The target was endoribonuclease L-PSP from Leptospirillum.

Target sequence: MNSDHQGAGFPKPVGPYSIFREAEGWIFLSGQIGLDPSTGKIVEGGVEAETRRILSNMEGIFLQAGIGWENCLKMTIYLVDMQDFEKVNEVYGRTLREPFPARSTVGVSALPKGARIEMEAIARKPAP

Starting minibinder sequence: FLERVANYLVREYREVGVTEMVKAFIGSVEKTGVSMEELLEALREKMSPEEFEEFLKELEKELSQ

Structure prediction before any mutation:
Amino acid sequence: MNSDHQGAGFPKPVGPYSIFREAEGWIFLSGQIGLDPSTGKIVEGGVEAETRRILSNMEGIFLQAGIGWENCLKMTIYLVDMQDFEKVNEVYGRTLREPFPARSTVGVSALPKGARIEMEAIARKPAP
Amino acid sequence: FLERVANYLVREYREVGVTEMVKAFIGSVEKTGVSMEELLEALREKMSPEEFEEFLKELEKELSQ
Repeated sequence: MNSDHQGAGFPKPVGPYSIFREAEGWIFLSGQIGLDPSTGKIVEGGVEAETRRILSNMEGIFLQAGIGWENCLKMTIYLVDMQDFEKVNEVYGRTLREPFPARSTVGVSALPKGARIEMEAIARKPAP
Repeated sequence: FLERVANYLVREYREVGVTEMVKAFIGSVEKTGVSMEELLEALREKMSPEEFEEFLKELEKELSQ
């Protein structure tokens, strides 16, 4: 679908998946890589810039689902190079606030489009 | 919540530009139901007059498509 009036300020899916799914107040985000929503390409600046972009894209998704960072319960981080862990932590810690989601960080051999980092999240809407 | 949306939109403007900010603005209004008028006022308070005029021009362009 090439329609731009569904644009939401974060990248559209590049394949057969949803940006997020919601059921019974649970929200599952697809894995996010540091795509500039205007170009569809990985941002320049290395893992630090990629992390900032991912978190911004995720924030946009959360806000459009009516929630914020405090509703994020689980975060999984995939890194091509574990030496980047400290840089990622620095950006992550500046962006999120307590209570922090539960978190796993794992190394992988490759990520889509040559990304250095990918994140996925699970969140829950507060009860009405 | 309105303030969170406004702050996010201003950051998008500065990081990725006015076109993506406008898309995010429209998406936020459509999907969350925040008042467009209240969100516009919050953005006007957070942006310079020049920035806000650029945003309004782009918004008008995007809505006329």

Every structure and binding effect described here was predicted by a model, and none was measured in an experiment.

We began with two mutations in the binder's first helix, Tyr8 to Leu and Val16 to Asp. Per the model, binding moved downward relative to the starting design, which remained the parent. Tyr8 had rested against the target's Glu59, Gly60 and Leu63, and Val16 against its Pro37. The mutant could not be placed reliably. Losing a broad ring or putting a charge beside a proline could each have hurt.

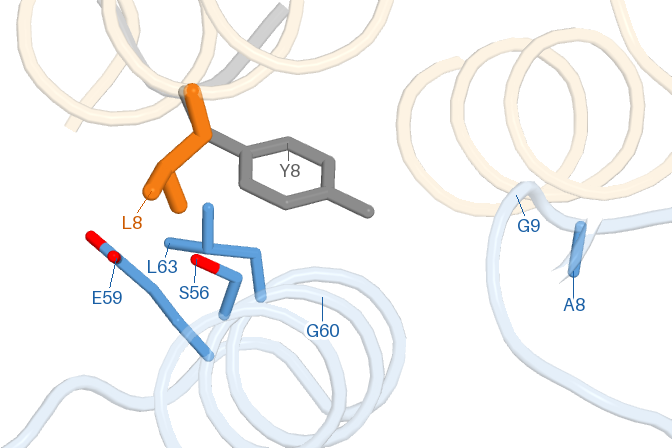
Tyr8 to Leu, laid onto the parent's pose near target Glu59, Gly60 and Leu63, with the old side chain gray, the new one orange and target residues blue. Throughout, dashed lines are the polar contacts of just the one model drawn; the text counts only contacts that most of the models share.

In the same helix, we changed Glu15 to His and Val16 to Leu. Predicted affinity declined from the parent's. Glu15 had formed a salt bridge with the target's Arg53, which a mostly neutral histidine would replace poorly. Without a dependable pose, that remained a guess, and the leucine's part was unknown.

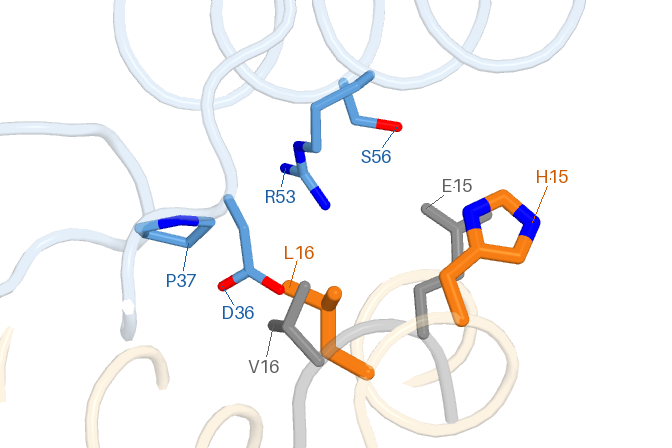
Glu15 to His and Val16 to Leu, near target Pro37 and Arg53.

Next came Phe1 to Ser, at the binder's tip, and Lys23 to Asn, in its second helix. The modeling suggested that these loosened binding. Phe1 had lain against the target's Leu63 and Gly66, and Lys23 against its Gly7. Both replacements were shorter and may have fallen out of reach, although no clear arrangement emerged to show it.

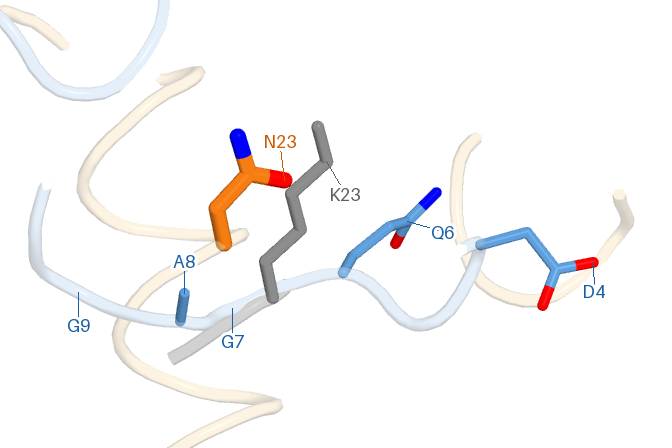
Lys23 to Asn, beside target Gly7, Ala8 and Gly9.

Then we tried Tyr8 to Trp alone. Computed binding moved upward, and this mutant became the parent. The larger ring kept the contacts with the target's Glu59, Gly60 and Leu63 and added a hydrogen bond to the backbone of its Ser56. Glycine leaves a helix surface open, so an indole plausibly suited this spot, offering both a flat face and a hydrogen bond donor. Elsewhere, binder Val5 met target Leu63, while binder Ser28 and the backbone of Ala24 hydrogen bonded to target Gln64.

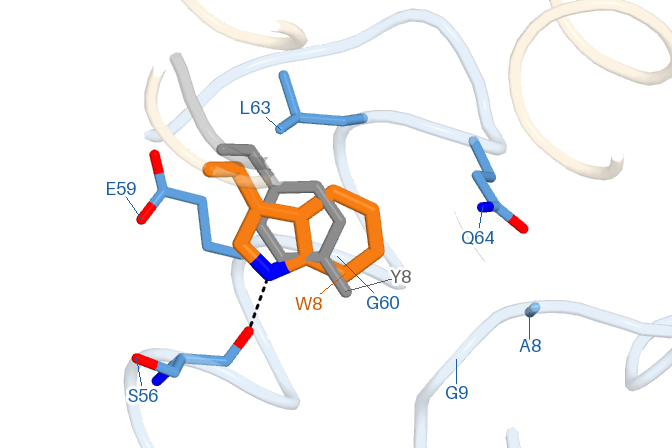
Tyr8 to Trp, with target Ser56, Glu59, Gly60 and Leu63.

On that parent we made Phe1 to Asp and Glu15 to Arg. Predicted affinity fell steeply, and the model found no convincing pose. One mutation put a charge where a ring had covered the target's Leu63. The other turned the salt bridge partner of the target's Arg53 into a like charge. Either could have explained the loss.

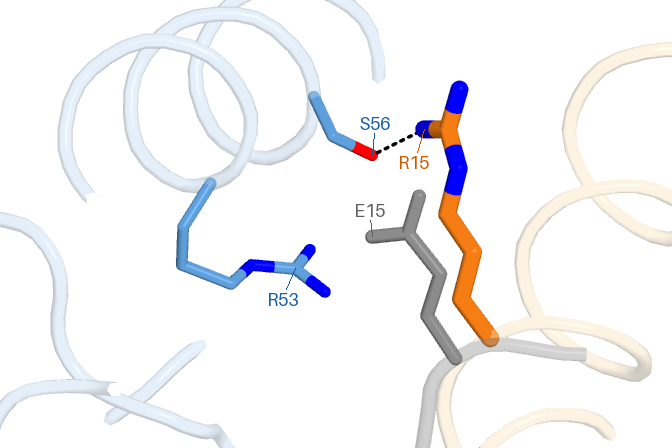
Glu15 to Arg, near target Arg53 and Ser56.

What about Val16 to Ile, with Gly27 to Ala in the second helix? The modeled complex suggested essentially unchanged binding, so we kept the parent. Ile16 reached the target's Arg53 as well as Pro37, while Ala27 only grazed its Ala8 and Gln64. Binder Trp8 gained contacts with target Phe10 and Ser56, but binder Ala24 lost its bond to Gln64, perhaps an even trade.

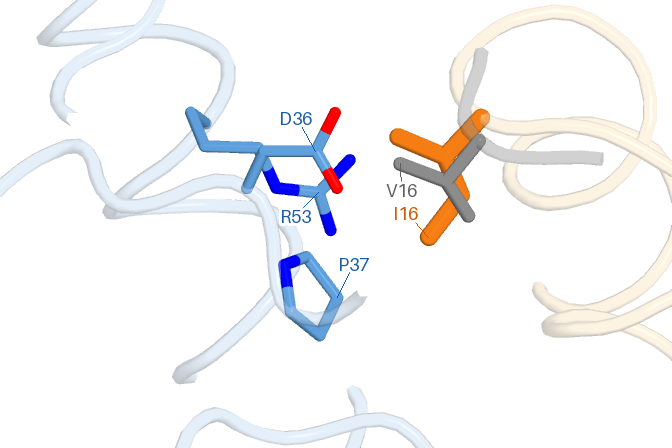
Val16 to Ile, beside target Asp36, Pro37 and Arg53.

We then changed Val16 to Pro and Glu20 to Pro. By the model's estimate, binding went down. In the parent both residues touched the target's Pro37, and Glu20 also met its Ser38. Proline lacks the backbone hydrogen that helices rely on, so the binder's first two helices may have been disturbed. There was no trustworthy pose to check.

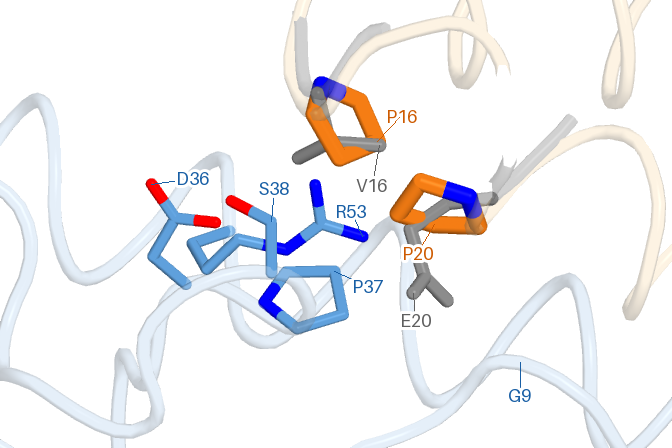
Val16 to Pro and Glu20 to Pro, near target Pro37 and Ser38.

The next mutant carried only Gly27 to Gln. Predicted affinity showed no real departure from the parent's, and the mutation was set aside. Where glycine had merely brushed the target, glutamine settled against its Ala8 and Gln64, and binder Trp8 reached target Phe10. Again, though, the backbone bond from binder Ala24 to target Gln64 disappeared, possibly offsetting the added packing.

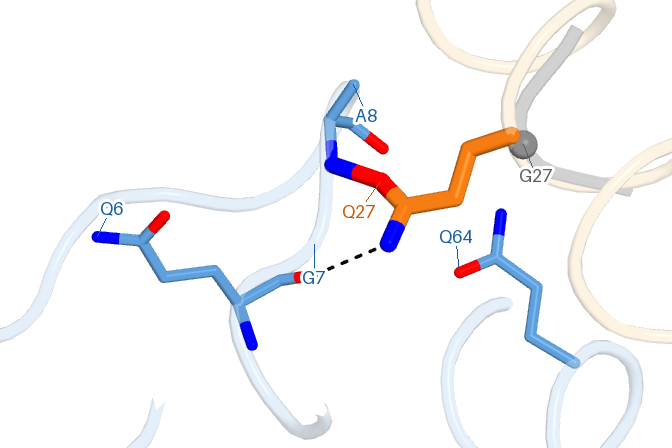
Gly27 to Gln, with target Gly7, Ala8 and Gln64.

We paired Phe1 to Tyr with Lys31 to Arg, farther along the second helix. The modeled complex pointed to looser binding. Tyr1 kept the old packing and added a hydrogen bond to the backbone of the target's Leu63. Arg31 stayed against target Gln64 but lacked the lysine's bond to the backbone of target Asp4. That exchange did not clearly explain the decline.

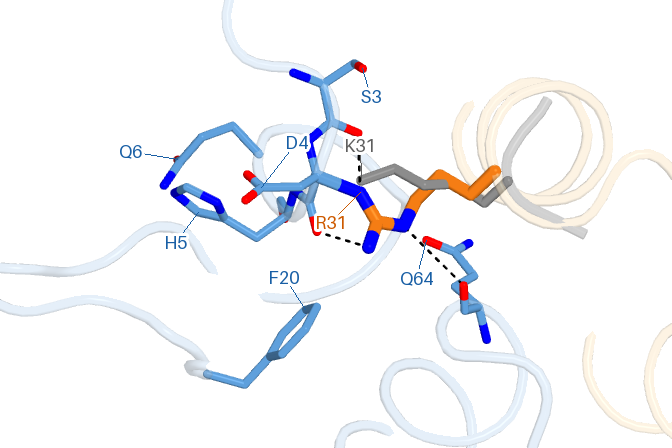
Lys31 to Arg, near target Asp4 and Gln64.

With Gly27 to Glu and Lys31 to Ala, computed binding moved neither up nor down appreciably, and the parent stood. Glu27 lay against the target's His5, Ala8 and Gln64, and Ala31 still touched Gln64. The hydrogen bonds from binder positions 24 and 31 were gone, so they were apparently either dispensable or compensated.

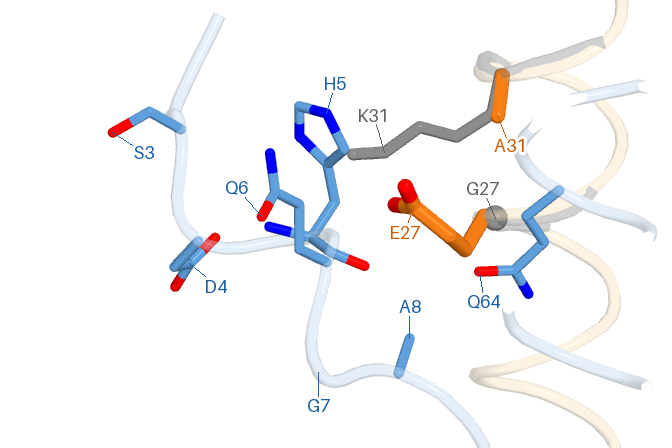
Gly27 to Glu and Lys31 to Ala, with target Asp4, His5, Ala8 and Gln64.

Then we combined Gly27 to Gln with its neighbor, Ser28 to Leu. Predicted affinity improved, and both were carried forward. Leu28 exchanged serine's hydrogen bond to the target's Gln64 for packing against its Leu63 and Gln64, while Gln27 now bonded to Gln64. Binder Trp8, Ala24 and Gln27 gathered around target Phe10, although Val5 and Ala24 lost their earlier contacts. Since Gln27 alone had made no difference, the leucine probably tipped the balance, by itself or with Gln27, by extending the hydrophobic surface.

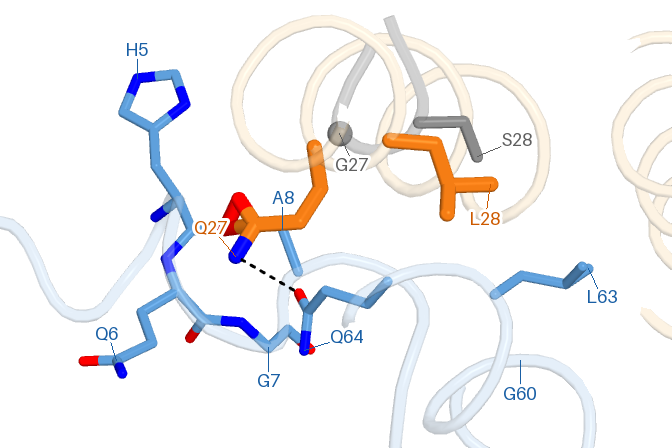
Gly27 to Gln and Ser28 to Leu, near target Leu63 and Gln64.

From there we tried Trp8 to Tyr and Lys23 to Phe. The modeled complex suggested a weaker hold on the target. Tyr8 kept the same packing partners but lost the bond to the backbone of target Ser56. Phe23 touched target Gly7 as well as Ala8. The missing bond fitted our earlier comparison of these two rings, though Phe23 may also have contributed.

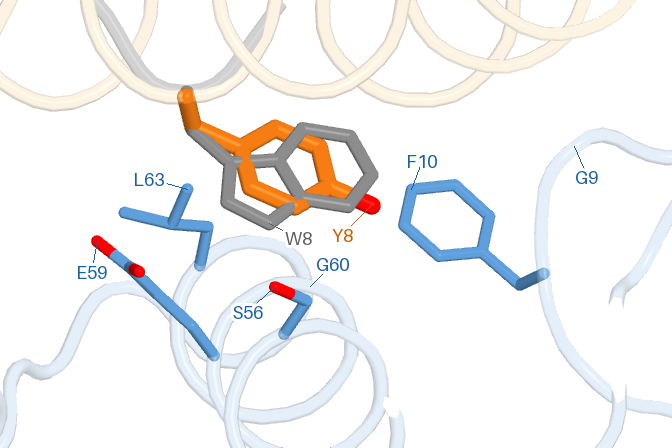
Trp8 to Tyr, with target Phe10, Ser56, Glu59 and Leu63.

Next were Arg4 to Lys, in the first helix, and Glu20 to Val, in the second. Per the model, binding rose, giving us a new parent. Lys4 preserved the salt bridge to the target's Glu70 without arginine's close approach to its Arg97. Glu20 had touched only target Ser38 in the outgoing parent, whereas Val20 also met Gly9 and Pro37. Binder Lys23 gained a bond to the backbone of target Gly7. Less repulsion and better packing were both plausible causes.

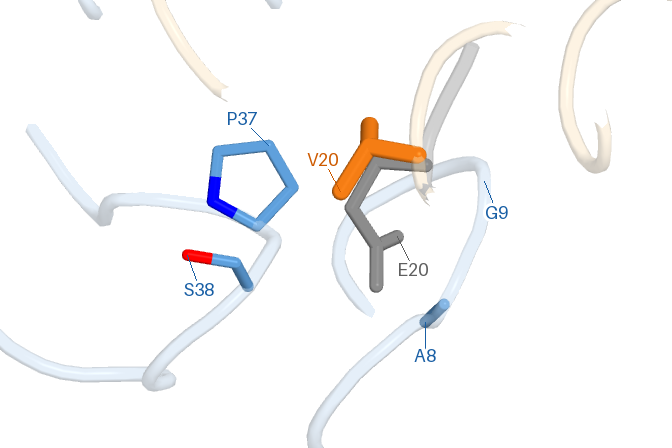
Glu20 to Val, beside target Gly9, Pro37 and Ser38.

We followed with Lys23 to Arg and Leu28 to Ala. Predicted affinity dropped far below the parent's. Arg23 lost the backbone bond and only skimmed the target's Gly7. Leu28 had nestled against the target's Phe10, Leu63 and Gln64, but alanine made no lasting contact, and binder Ala24 also came away from Phe10. A hollowed hydrophobic patch seemed a likely cause, though the two mutations were not tested apart.

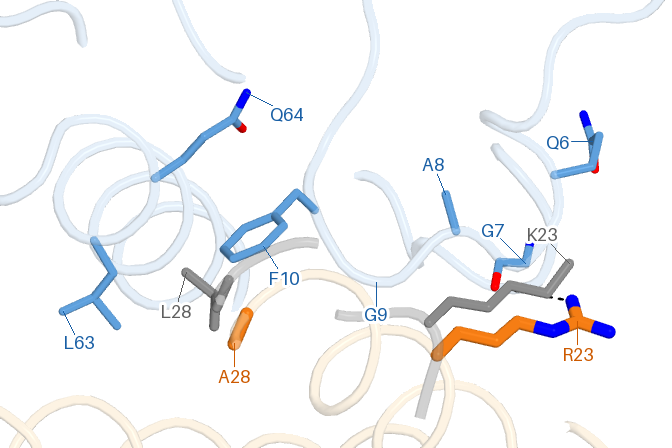
Lys23 to Arg and Leu28 to Ala, with target Gly7, Phe10, Leu63 and Gln64.

What about Trp8 to His with Lys23 to His? The modeled complex indicated that binding loosened. His23 kept the lysine's contacts. His8 hydrogen bonded to the target's Glu59 but gave up its Phe10 and the Ser56 backbone, suggesting that the smaller ring could not span the site as tryptophan had.

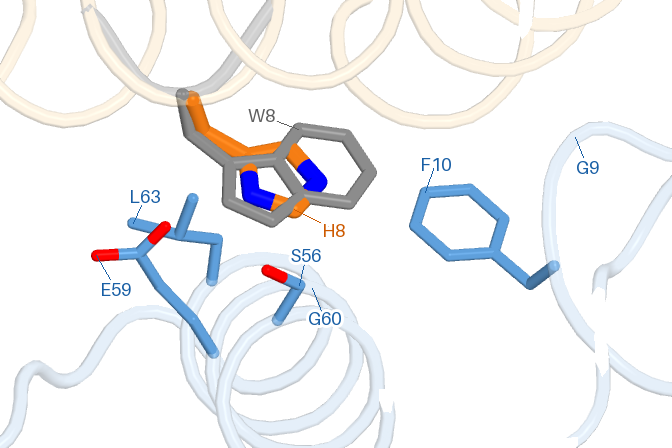
Trp8 to His, near target Phe10, Ser56 and Glu59.

After Lys4 to His and Lys31 to Pro, computed binding moved sharply downward. Lys4 had paired with the target's Glu70, while Lys31 by now hardly reached its Gln64. No reliable pose emerged, but histidine would probably have weakened the salt bridge, and proline could have distorted the second helix.

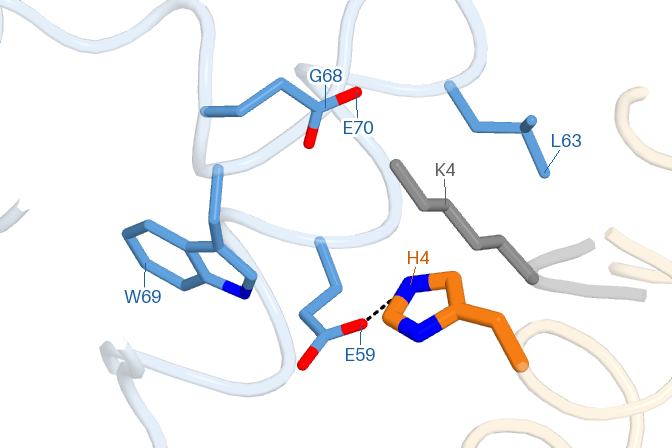
Lys4 to His, with target Leu63, Trp69 and Glu70.

We also tried Lys31 to Arg by itself. Predicted affinity stayed about level, and lysine was retained. Arginine turned a glancing contact with the target's Gln64 into packing and a hydrogen bond, without evident benefit. This hinted that Tyr1 had been the liability in the earlier pairing, although the parent had since changed.

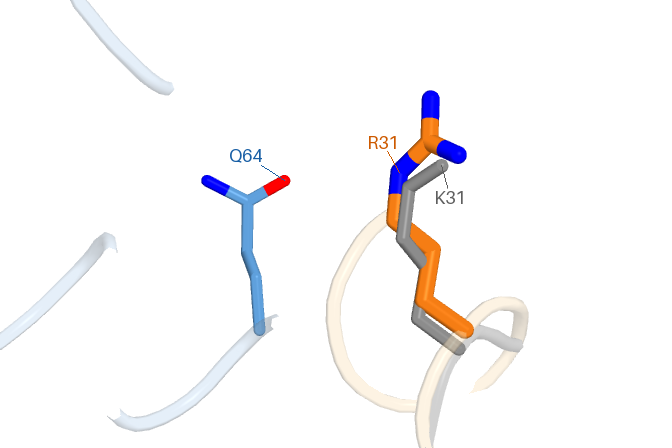
Lys31 to Arg, beside target Gln64.

Then came Val16 to Leu, with Ala24 to Gln in the second helix. The modeled complex suggested tighter binding, and this mutant became the parent. Leu16 reached the target's Arg53 in addition to Pro37. Gln24 kept alanine's contacts with target Gly9 and Phe10 and bonded to the Gly9 backbone. Binder Trp8 and Glu12 gained hydrogen bonds to target Ser56, and binder Gln27 regained one to target Gln64, while Val20 lost its contacts. Leu16 had earlier fared poorly alongside His15, so neither mutation could take sole credit.

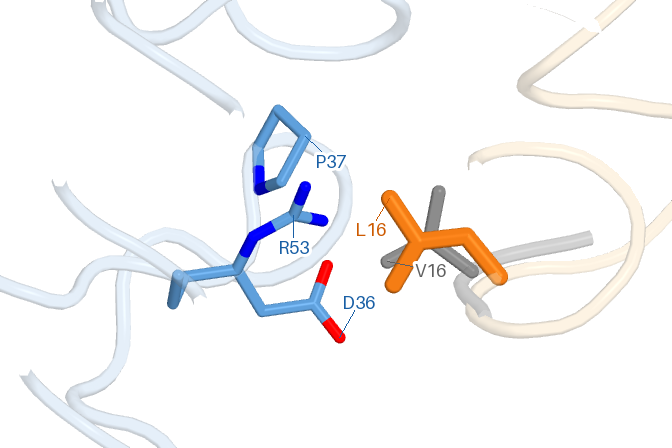
Val16 to Leu, near target Asp36, Pro37 and Arg53.

In the binder's fourth helix, we changed Leu56 to Arg. Per the model, binding scarcely moved, and the parent was kept. Neither side chain made steady contact with the target, which probably explained the indifference.

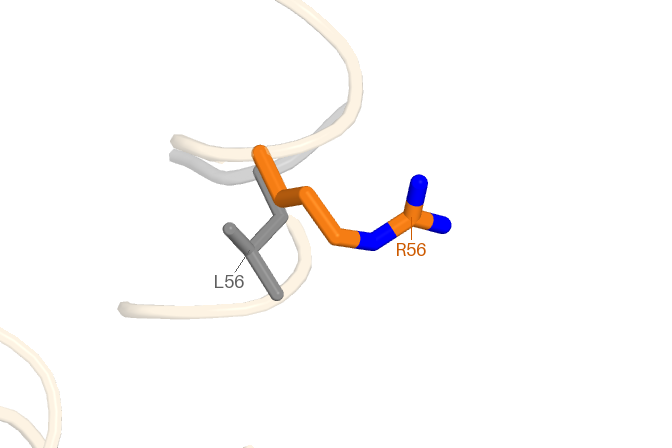
Leu56 to Arg, with no target residue close enough to be drawn.

The best design overall therefore carried Arg4 to Lys, Tyr8 to Trp, Val16 to Leu, Glu20 to Val, Ala24 to Gln, Gly27 to Gln and Ser28 to Leu. It was predicted to bind far better than the starting design, and its interface was modeled with confidence.

Final sequence: FLEKVANWLVREYRELGVTVMVKQFIQLVEKTGVSMEELLEALREKMSPEEFEEFLKELEKELSQ

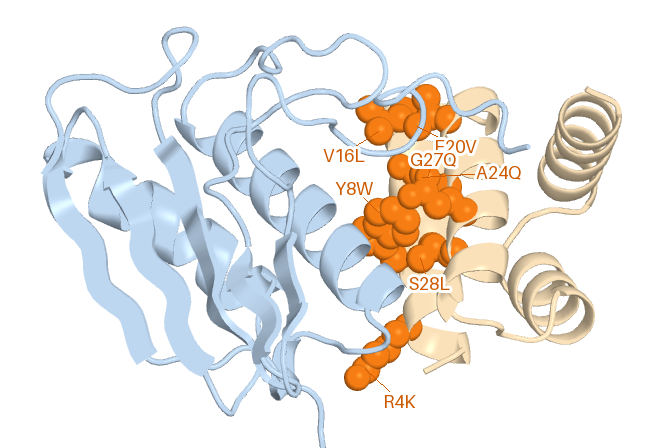
The whole final complex, with the target pale blue, the binder pale orange and side chains that differ from the start as orange spheres.

So what did this target want? The predictions favored a hydrophobic center over its Phe10, Gly60 and Leu63, supplied by tryptophan at binder position 8 and leucine at 28, with Phe1 alongside. Tryptophan, which also bonded to target Ser56, had the most direct support. Around that center they favored complementary charges: binder Lys4 opposite target Glu70, Arg11 opposite target Glu59, and Glu12 and Glu15 opposite target Arg53. The preferred design also placed an aliphatic side chain at 16 against target Pro37, and glutamines at 24 and 27 to bond with the target's Gly9 backbone and Gln64.

Binder positions 27 and 31 tolerated several side chains, and extra contacts there did not by themselves raise predicted affinity. On the evidence of paired mutations, the predictions disfavored prolines in the contacting helices, smaller side chains at 8 or 28, replacing Phe1 or Lys23, and removing or reversing the charges that faced the target's Arg53 and Glu70.